Substitutions in a minibinder against a Bacillales GHMP kinase N-terminal domain-containing protein

The target was a GHMP kinase N-terminal domain-containing protein from Bacillales.

Target sequence: MRLKVGKGEAHGTFGELLQGVLPSGQDFLVTFPVDRYSTCQFVYSAQDEDLCVHPSWKRKSLYFGQRILDYYHLPIKGTLYLESQLQQGKGLASSTADMMATVKAIESCYDINVPTEVIEEILRDIEPSDGIMYPGIVSYYHKEVKLREWIGECPPLTVIALDEGGEVNTVDFNCKPKPFTDEEKQEYGMLLEKITAAIRAQDAEAIGEVATRSAELNQKLHPKKMFAEVKRICRSIEGTGIVTAHSGTFIGILLSENDSAYSEKVKEGLSLLKQLGCPTEIFHSMSTIERKKVLV

Starting minibinder: MSSAELAEILYEELYGFNLSLKRFLERNKDAYGKNEELRRIMNAFFSLITRFINNIDDREELEEIREELEEVREDFERFIQ

The predicted pose of the binder on its target:
């Protein structure tokens, strides 16, 4: 066998449904998986001298691939070809999604199964990470790269979003002191309990209430310029809530896909957001049904 | 020639083109963000990689991919002039 090949893909996130600091002092988030993907194609030849990545600037994925191959005593050779629907520095989990696509491509190539614990061990050496390696929605200690709790499946939600522009370095953001009071940390604990119950009940309204409060609290740490305008638009269309990329540049309005007025709200809300003069996009929550289709 | 032999040849050609892209991108770090044509070329190349992997035993498809790689390479050569 002269050539070996593998393919993997991983979804990103639209920011987080909730992110803050617990009374324990631990930083945490609740994931929000969306139907935007990073894809990795891995091609290995015994004639290769080393492992390369395309595009060449995806250095974290190169390092991650080297560490996975080394862990399994596999040849550190071949090329990782990456393509992403997730822009860097926007709060979409682009880097973690690239690395998850990479490990899946290596698994496919060598017919191995890399345990999540090994993935997390290697990621801790690279960056704080979102919990996208877990199915559905989790609460996650992103600075520790550690699962807090598997919560449940994401309900069918749409985000009509705007991008304020620029880029946010996630490492620099996570190094800053968090200016939250003890009362606010207690509130984060209550919000986490509330959203956990809401997700398990598929209660989009309660999810939206928690996401909105999280975005409000985050204004003191990483203010969105358009927050007040997006909040006003959300109210005017009776949107489910506001969701933010807590360490990124996107902010959006949640809409339940089960809403009888869904199509009208998407159209009107998107039109109003476009009037604010920032680029706009639509994201959809990642469901178990969509994941089954992708796996075929 | 066999599909296996063609696949090895095409792999080397795809690898060589990737090296050309890598060299250009390292010397021109702003080019990806500024140039829609470069992004189109890179997307076309990624599509060829995907097709190669999915059709590694299909001689006719490998021949078609090889022809399309030549077109992508010509587009890139025009772009960098």
């Amino acid at each position: 066998m002269r050539l070996k090949v593998g393919k993997g893909e991983a979804h990103g996130t639209f920011g987080e449904l909730l992110q803050g600091v617990l009374p324990s002092g631990q930083d945490f988030l609740v994931t929000f998986p969306v139907d935007r993907y990073s894809t990795c194609q891995f091609v290995y030849s015994a004639q290769d001298e080393d492992l390369c990545v395309h595009p060449s600037w995806k250095r974290k994925s190169l390092y991650f691939g080297q560490r996975i191959l080394d862990y399994y005593h596999l040849p550190i050779k071949g090329t990782l070809y990456l393509e992403s629907q997730l822009q860097q520095g926007k709060g979409l989990a682009s880097s973690t999604a690239d690395m998850m696509a990479t490990v899946k491509a290596i698994e496919s190539c060598y017919d191995i199964n890399v345990p999540t614990e090994v993935i997390e061990e290697i990621l801790r050496d690279i960056e704080p990470s979102d919990g996208i390696m877990y199915p559905g929605i989790v609460s996650y200690y992103h600075k520790e790269v550690k699962l807090r709790e598997w919560i449940g499946e994401c309900p069918p939600l749409t985000v009509i979003a705007l991008d304020e522009g620029g880029e946010v370095n996630t490492v620099d953001f996570n190094c800053k002191p968090k200016p939250f009071t003890d009362e606010e940390k207690q509130e984060y604990g209550m919000l986490l309990e509330k959203i956990t119950a809401a997700i398990r009940a598929q209660d989009a309204e309660a999810i939206g209430e928690v996401a909105t409060r999280s975005a409000e609290l985050n204004q003191k740490l990483h203010p969105k310029k358009m927050f007040a305008e997006v909040k006003r638009i959300c109210r005017s269309i009776e949107g489910t809530g506001i969701v933010t990329a807590h360490s990124g540049t996107f902010i959006g309005i949640l809409l339940s896909e089960n809403d009888s007025a869904y199509s009208e709200k998407v159209k009107e809300g998107l039109s109003l957001l476009k009037q604010l003069g920032c680029p706009t996009e639509i994201f959809h929550s990642m469901s178990t049904i969509e994941r089954k289709k992708v796996l075929v | 020639m066999s599909s296996a032999e063609l696949a090895e040849i095409l792999y080397e050609e795809l690898y060589g083109f990737n090296l050309s892209l890598k060299r250009f991108l390292e010397r021109n770090k702003d080019a990806y963000g500024k140039n829609e044509e470069l992004r189109r070329i890179m997307n076309a190349f990624f599509s060829l990689i995907t097709r190669f992997i999915n059709n590694i035993d299909d001689r006719e498809e490998l021949e078609e991919i090889r022809e399309e790689l030549e077109e992508v390479r010509e587009d890139f050569e025009r772009f960098i002039q």

All structures and binding outcomes here were predicted from computer models of the interface, and none was measured.

1. Isoleucine in place of Ala7 and glutamine in place of Lys22, both in the binder's first helix, were predicted to be deleterious. Position 7 still only grazed the target's Leu3. Lys22 had rested against target Ser56, whereas glutamine hydrogen-bonded to both Ser56 and His54. Packing lost elsewhere, at binder Phe46 and Ile56, may have outweighed those bonds. The starting design remained the incumbent, the best so far.

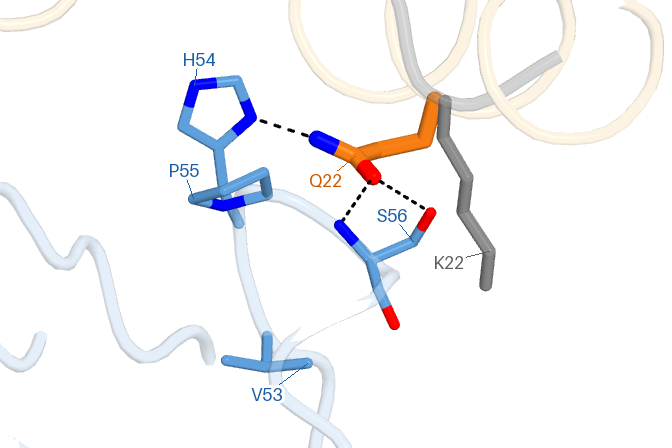
Glutamine in place of Lys22 near target His54 and Ser56, with the old side chain gray, the new one orange and target residues blue. Only one of the repeated predictions is pictured each time, with dashes for its possible hydrogen bonds; the discussion ignores those that don't recur across predictions.

2. Phenylalanine in place of Glu8, with arginine in place of Leu21, was expected to hurt greatly. Glu8 had formed a salt bridge with target Arg2, but the uncharged ring found no steady partner. Leu21 had brushed target His54, while arginine hydrogen-bonded to target Tyr81. The whole binder sat differently, making blame hard to assign, and both substitutions were dropped.

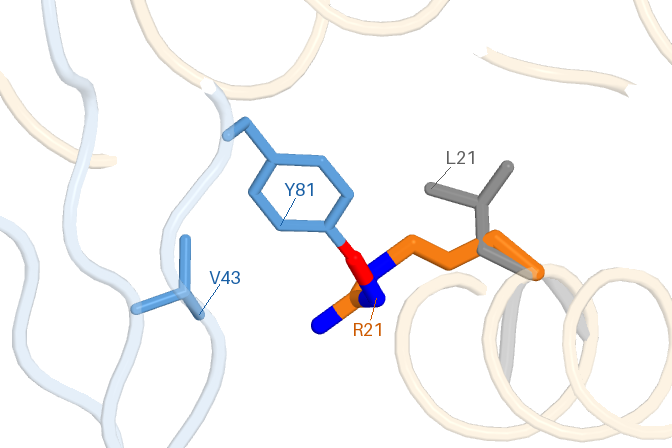
Arginine in place of Leu21 near target Val43 and Tyr81, with the old binder overlaid on the new pose.

3. Arginine in place of Tyr15, in the first helix, was predicted to be strongly beneficial. Tyrosine had scarcely reached the target's Cys52 and Thr79. Arginine formed salt bridges with target Asp48 and Asp50 and hydrogen-bonded to Thr79 and the backbones of Asp50 and Gly78. A long, positive side chain apparently suited this acidic patch, and the candidate became the incumbent.

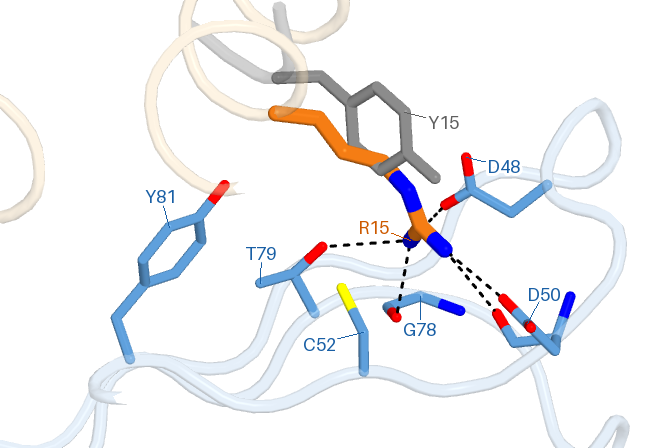
Arginine in place of Tyr15 among target Asp48, Asp50, Cys52, Gly78 and Thr79.

4. Alanine in place of both Leu21 and Asn43 was expected to hurt. The original residues had only skimmed target His54 and Glu83, respectively, and Ala21 lost even that touch. Binder Met42 also came away from target Pro55 and Trp57, so the cost may have been indirect. Neither alanine was kept.

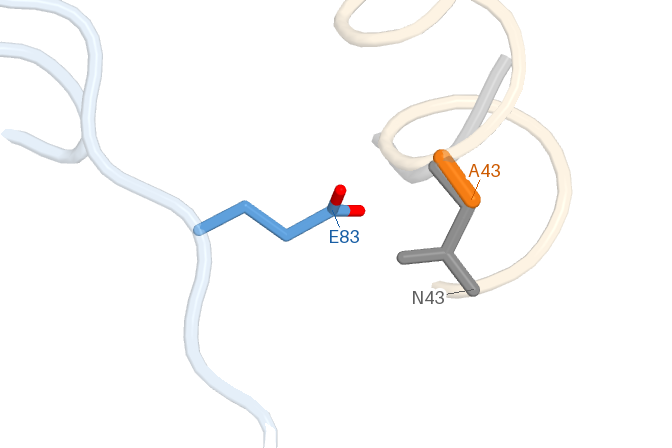
Alanine in place of Asn43 beside target Glu83.

5. Glutamate in place of Tyr11 and histidine in place of Arg15 made a candidate predicted to be strongly deleterious. Tyr11 had packed against target Leu3, Val43 and Ser45 and hydrogen-bonded to Asp48 and Thr79. In a different pose, both new residues lay by target Arg2 and Leu3, and Arg15's salt bridges were gone. Removing a ring and a positive charge together probably cost the first helix its anchorage. The incumbent stood.

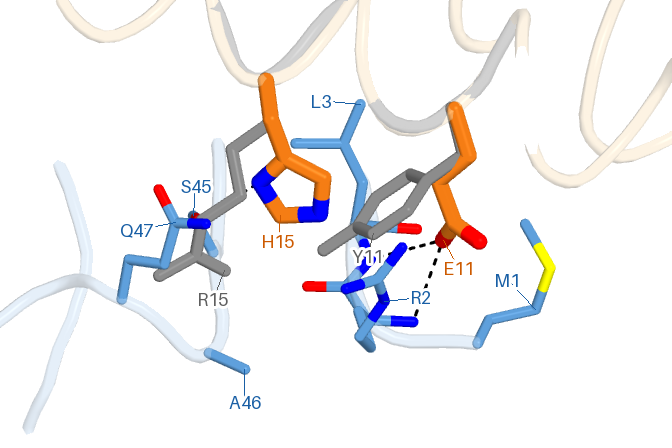
Glutamate in place of Tyr11 and histidine in place of Arg15 near target Arg2, Leu3 and Ser45, with the old binder overlaid on the new pose.

6. Tyrosine in place of Phe46, in the third helix, and leucine in place of Ile56, in a loop, were expected to help. Like phenylalanine, tyrosine packed against target Gln41, Tyr81, Leu82 and Glu83, but it also hydrogen-bonded to Gln41. Position 56 traded target Leu3 for Val5. A hydroxyl plausibly suited the partly polar strand surface, although either substitution could have supplied the gain. Both entered the incumbent.

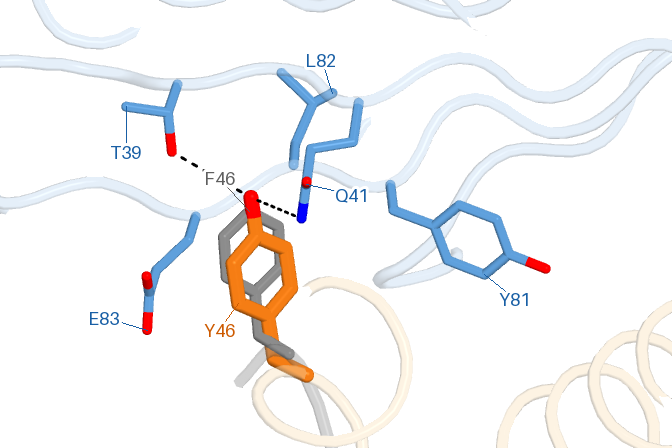
Tyrosine in place of Phe46 against target Thr39, Gln41, Tyr81 and Glu83.

7. Glutamate in place of Ile9 was predicted to be neutral. Neither side chain made steady contact with the target, which probably explains why such a large chemical change mattered so little. Ile9 stayed.

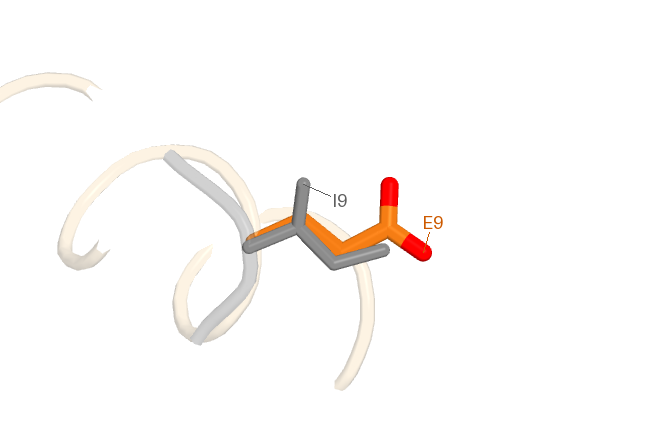
Glutamate in place of Ile9, with no target residue near enough to draw.

8. The next candidate, with aspartate in place of Glu8 and alanine in place of Arg15, was expected to hurt badly. Position 8 exchanged packing on target Leu3 for a salt bridge with Arg2. Alanine offered nothing to target Asp48 and Asp50, and the pose shifted. Given arginine's earlier benefit on its own, its removal was the likelier cause. The incumbent was retained.

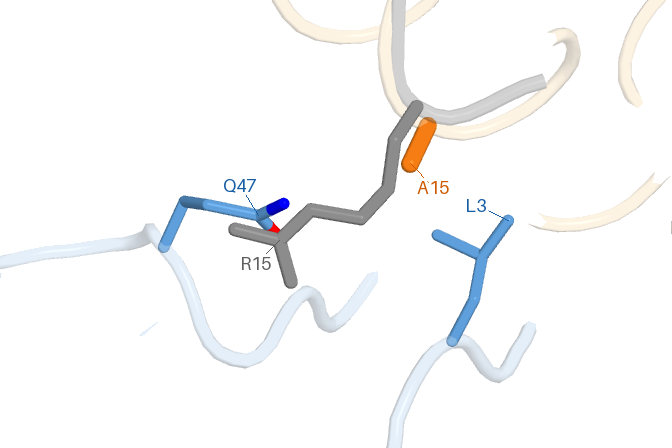
Alanine in place of Arg15 near target Leu3 and Gln47, with the old binder overlaid on the new pose.

9. A strongly deleterious effect was predicted for histidine in place of Phe45 with phenylalanine in place of Leu56. Phe45, in the third helix, had packed against target His54 and Tyr81; the smaller, more polar histidine kept only His54. Position 56 still met target Val5, while binder Met42 lost target Pro55. Poorer aromatic packing may have been responsible, though it was not tested alone. Both substitutions were discarded.

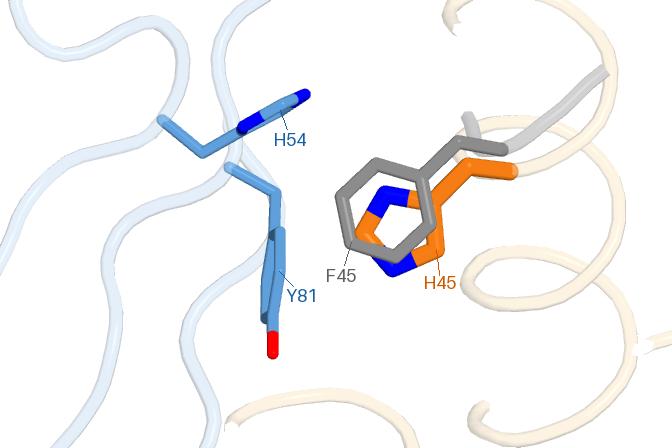
Histidine in place of Phe45 beside target His54 and Tyr81.

10. Asparagine in place of Tyr46 and isoleucine in place of Thr50 were together predicted to be neutral. Asparagine gave up tyrosine's broad packing and its hydrogen bond to target Gln41, bonding instead to target His54. Isoleucine could not maintain threonine's hydrogen bond to Gln41. The contacts did not explain why these losses were tolerated, and the incumbent was unchanged.

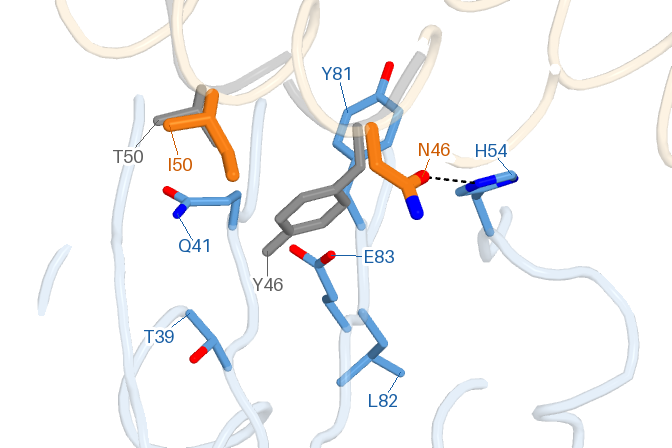
Asparagine in place of Tyr46 and isoleucine in place of Thr50 near target Gln41, His54, Tyr81 and Glu83.

11. Lysine in place of Asn43 and valine in place of Ile53, both in the third helix, were predicted to be beneficial. Lysine, like asparagine, hardly met target Glu83. Valine kept isoleucine's packing on target Val5 and Lys7 but lost Gln41 and Val43. Attraction between the lysine and Glu83 was conceivable, but the contacts offered no clear explanation. This candidate became the incumbent.

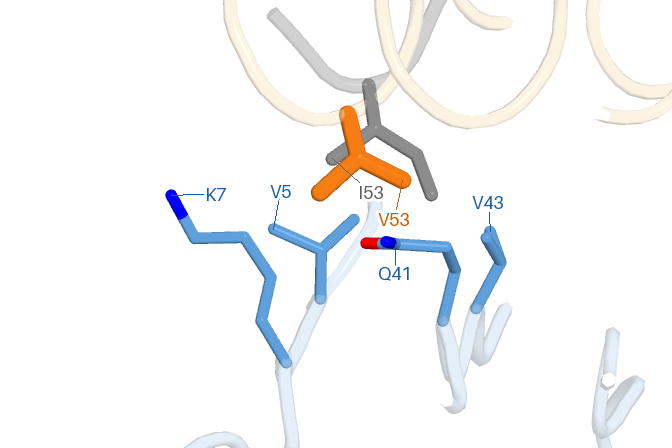
Valine in place of Ile53 near target Val5, Lys7, Gln41 and Val43.

12. Tyrosine in place of Lys43, paired with serine in place of Thr50, was expected neither to help nor to hurt. Light touches on target Glu83 and Gln41, respectively, became real packing, but binder Tyr46 lost a hydrogen bond to the backbone of target Thr39. Gains and losses may have cancelled, and neither substitution was carried forward.

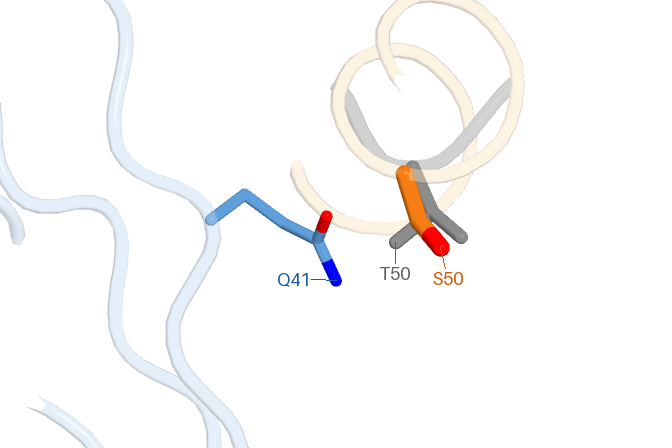
Serine in place of Thr50 beside target Gln41.

13. Threonine in place of Asn18 and tyrosine in place of Leu56 were predicted to be neutral. Threonine still packed on target His54 but moved the hydrogen bond from there to Tyr81, while tyrosine lay on target Val5 as leucine had. These looked like even exchanges, and the incumbent held.

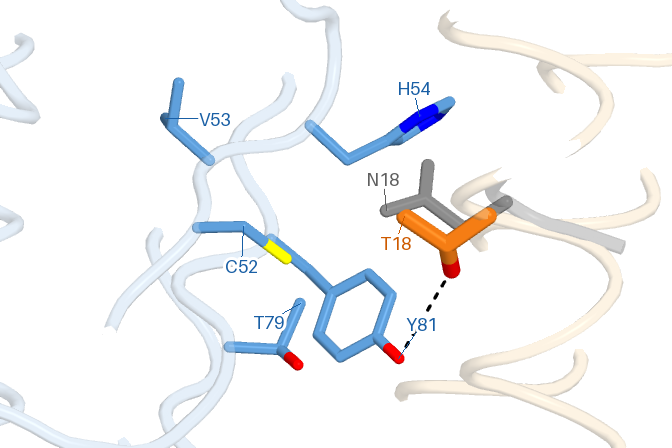
Threonine in place of Asn18 near target His54, Thr79 and Tyr81.

14. Glutamine in place of Phe52, in the third helix, was expected to hurt. The ring had packed against target Leu3 and Val43, which glutamine scarcely reached. This lone substitution suggested that the hydrophobic patch needed a bulky, nonpolar partner. Phe52 was kept.

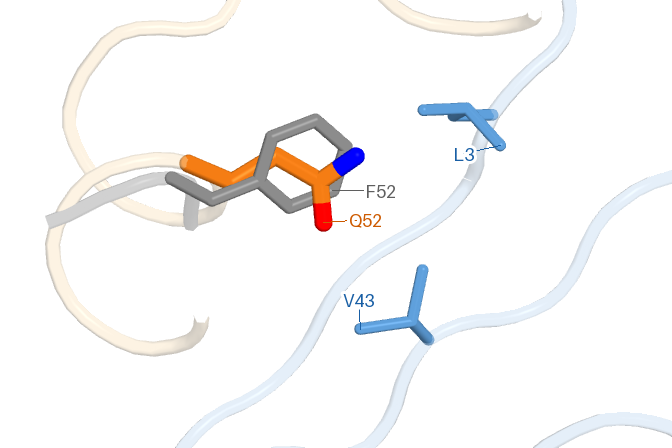
Glutamine in place of Phe52 beside target Leu3 and Val43.

15. With isoleucine in place of both Leu14 and Val53, the predicted effect was neutral. Position 14 still just brushed target Tyr81. Position 53 regained target Gln41 and Val43, kept Val5 and lost Lys7. Either branched side chain seemed acceptable there, hinting that valine alone had not driven the earlier gain. The incumbent remained.

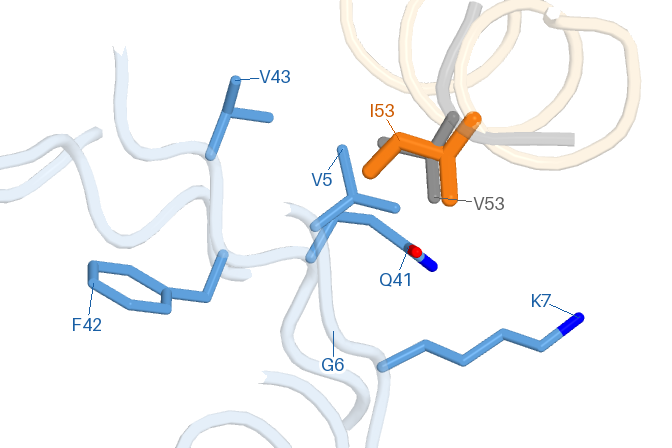
Isoleucine in place of Val53 near target Val5, Lys7, Gln41 and Val43.

16. Alanine in place of Asn18 and valine in place of Ile49 were expected to make little difference. Alanine lost the hydrogen bond to target His54 but still packed there, and valine preserved isoleucine's contacts with target Gln41 and Tyr81. That hydrogen bond therefore appeared dispensable. Neither substitution was adopted.

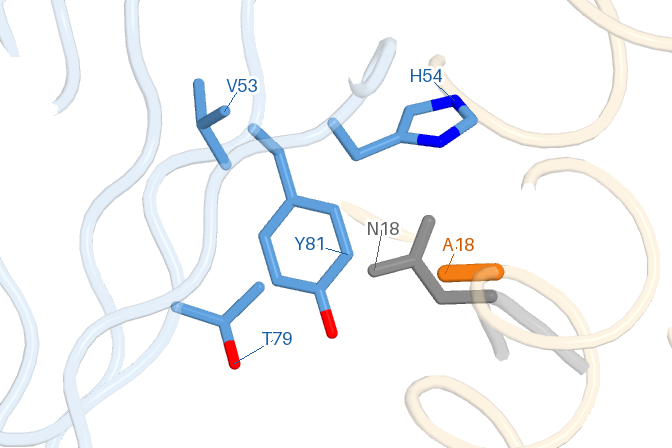
Alanine in place of Asn18 near target His54, Thr79 and Tyr81.

Candidate 11 was the best overall, carrying Arg15, Lys43, Tyr46, Val53 and Leu56. It was predicted to bind far better than the starting design, with a confidently modelled interface.

Final minibinder: MSSAELAEILYEELRGFNLSLKRFLERNKDAYGKNEELRRIMKAFYSLITRFVNNLDDREELEEIREELEEVREDFERFIQ

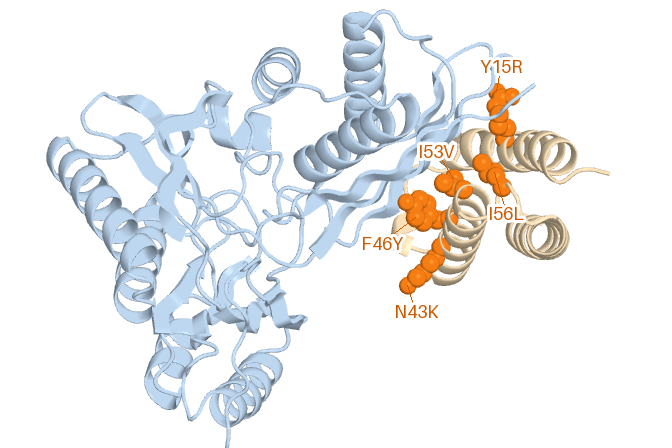
The final complex, with the target pale blue, the binder pale orange and side chains that differ from the start as orange spheres.

The predictions favored, above all, arginine at binder position 15, facing the acidic patch around target Asp48. They also favored phenylalanine at 52, against target Leu3 and Val43. Evidence from paired substitutions supported tyrosine at 11, spanning target Leu3, Val43 and Asp48, and phenylalanine at 45, against target His54 and Tyr81. Binder Leu25, Tyr32 and Met42 packed on target Trp57 but were never varied.

Tyrosine at binder position 46 accompanied a predicted gain, though its ring did not appear essential. Branched nonpolar residues suited 49 and 53, leucine or tyrosine served at 56, and positions 9, 18 and 50 tolerated the replacements tried. The models argued against removing the positive charge at 15, putting polar residues in place of the rings at 11, 45 and 52, and assuming that an added hydrogen bond would by itself improve a design.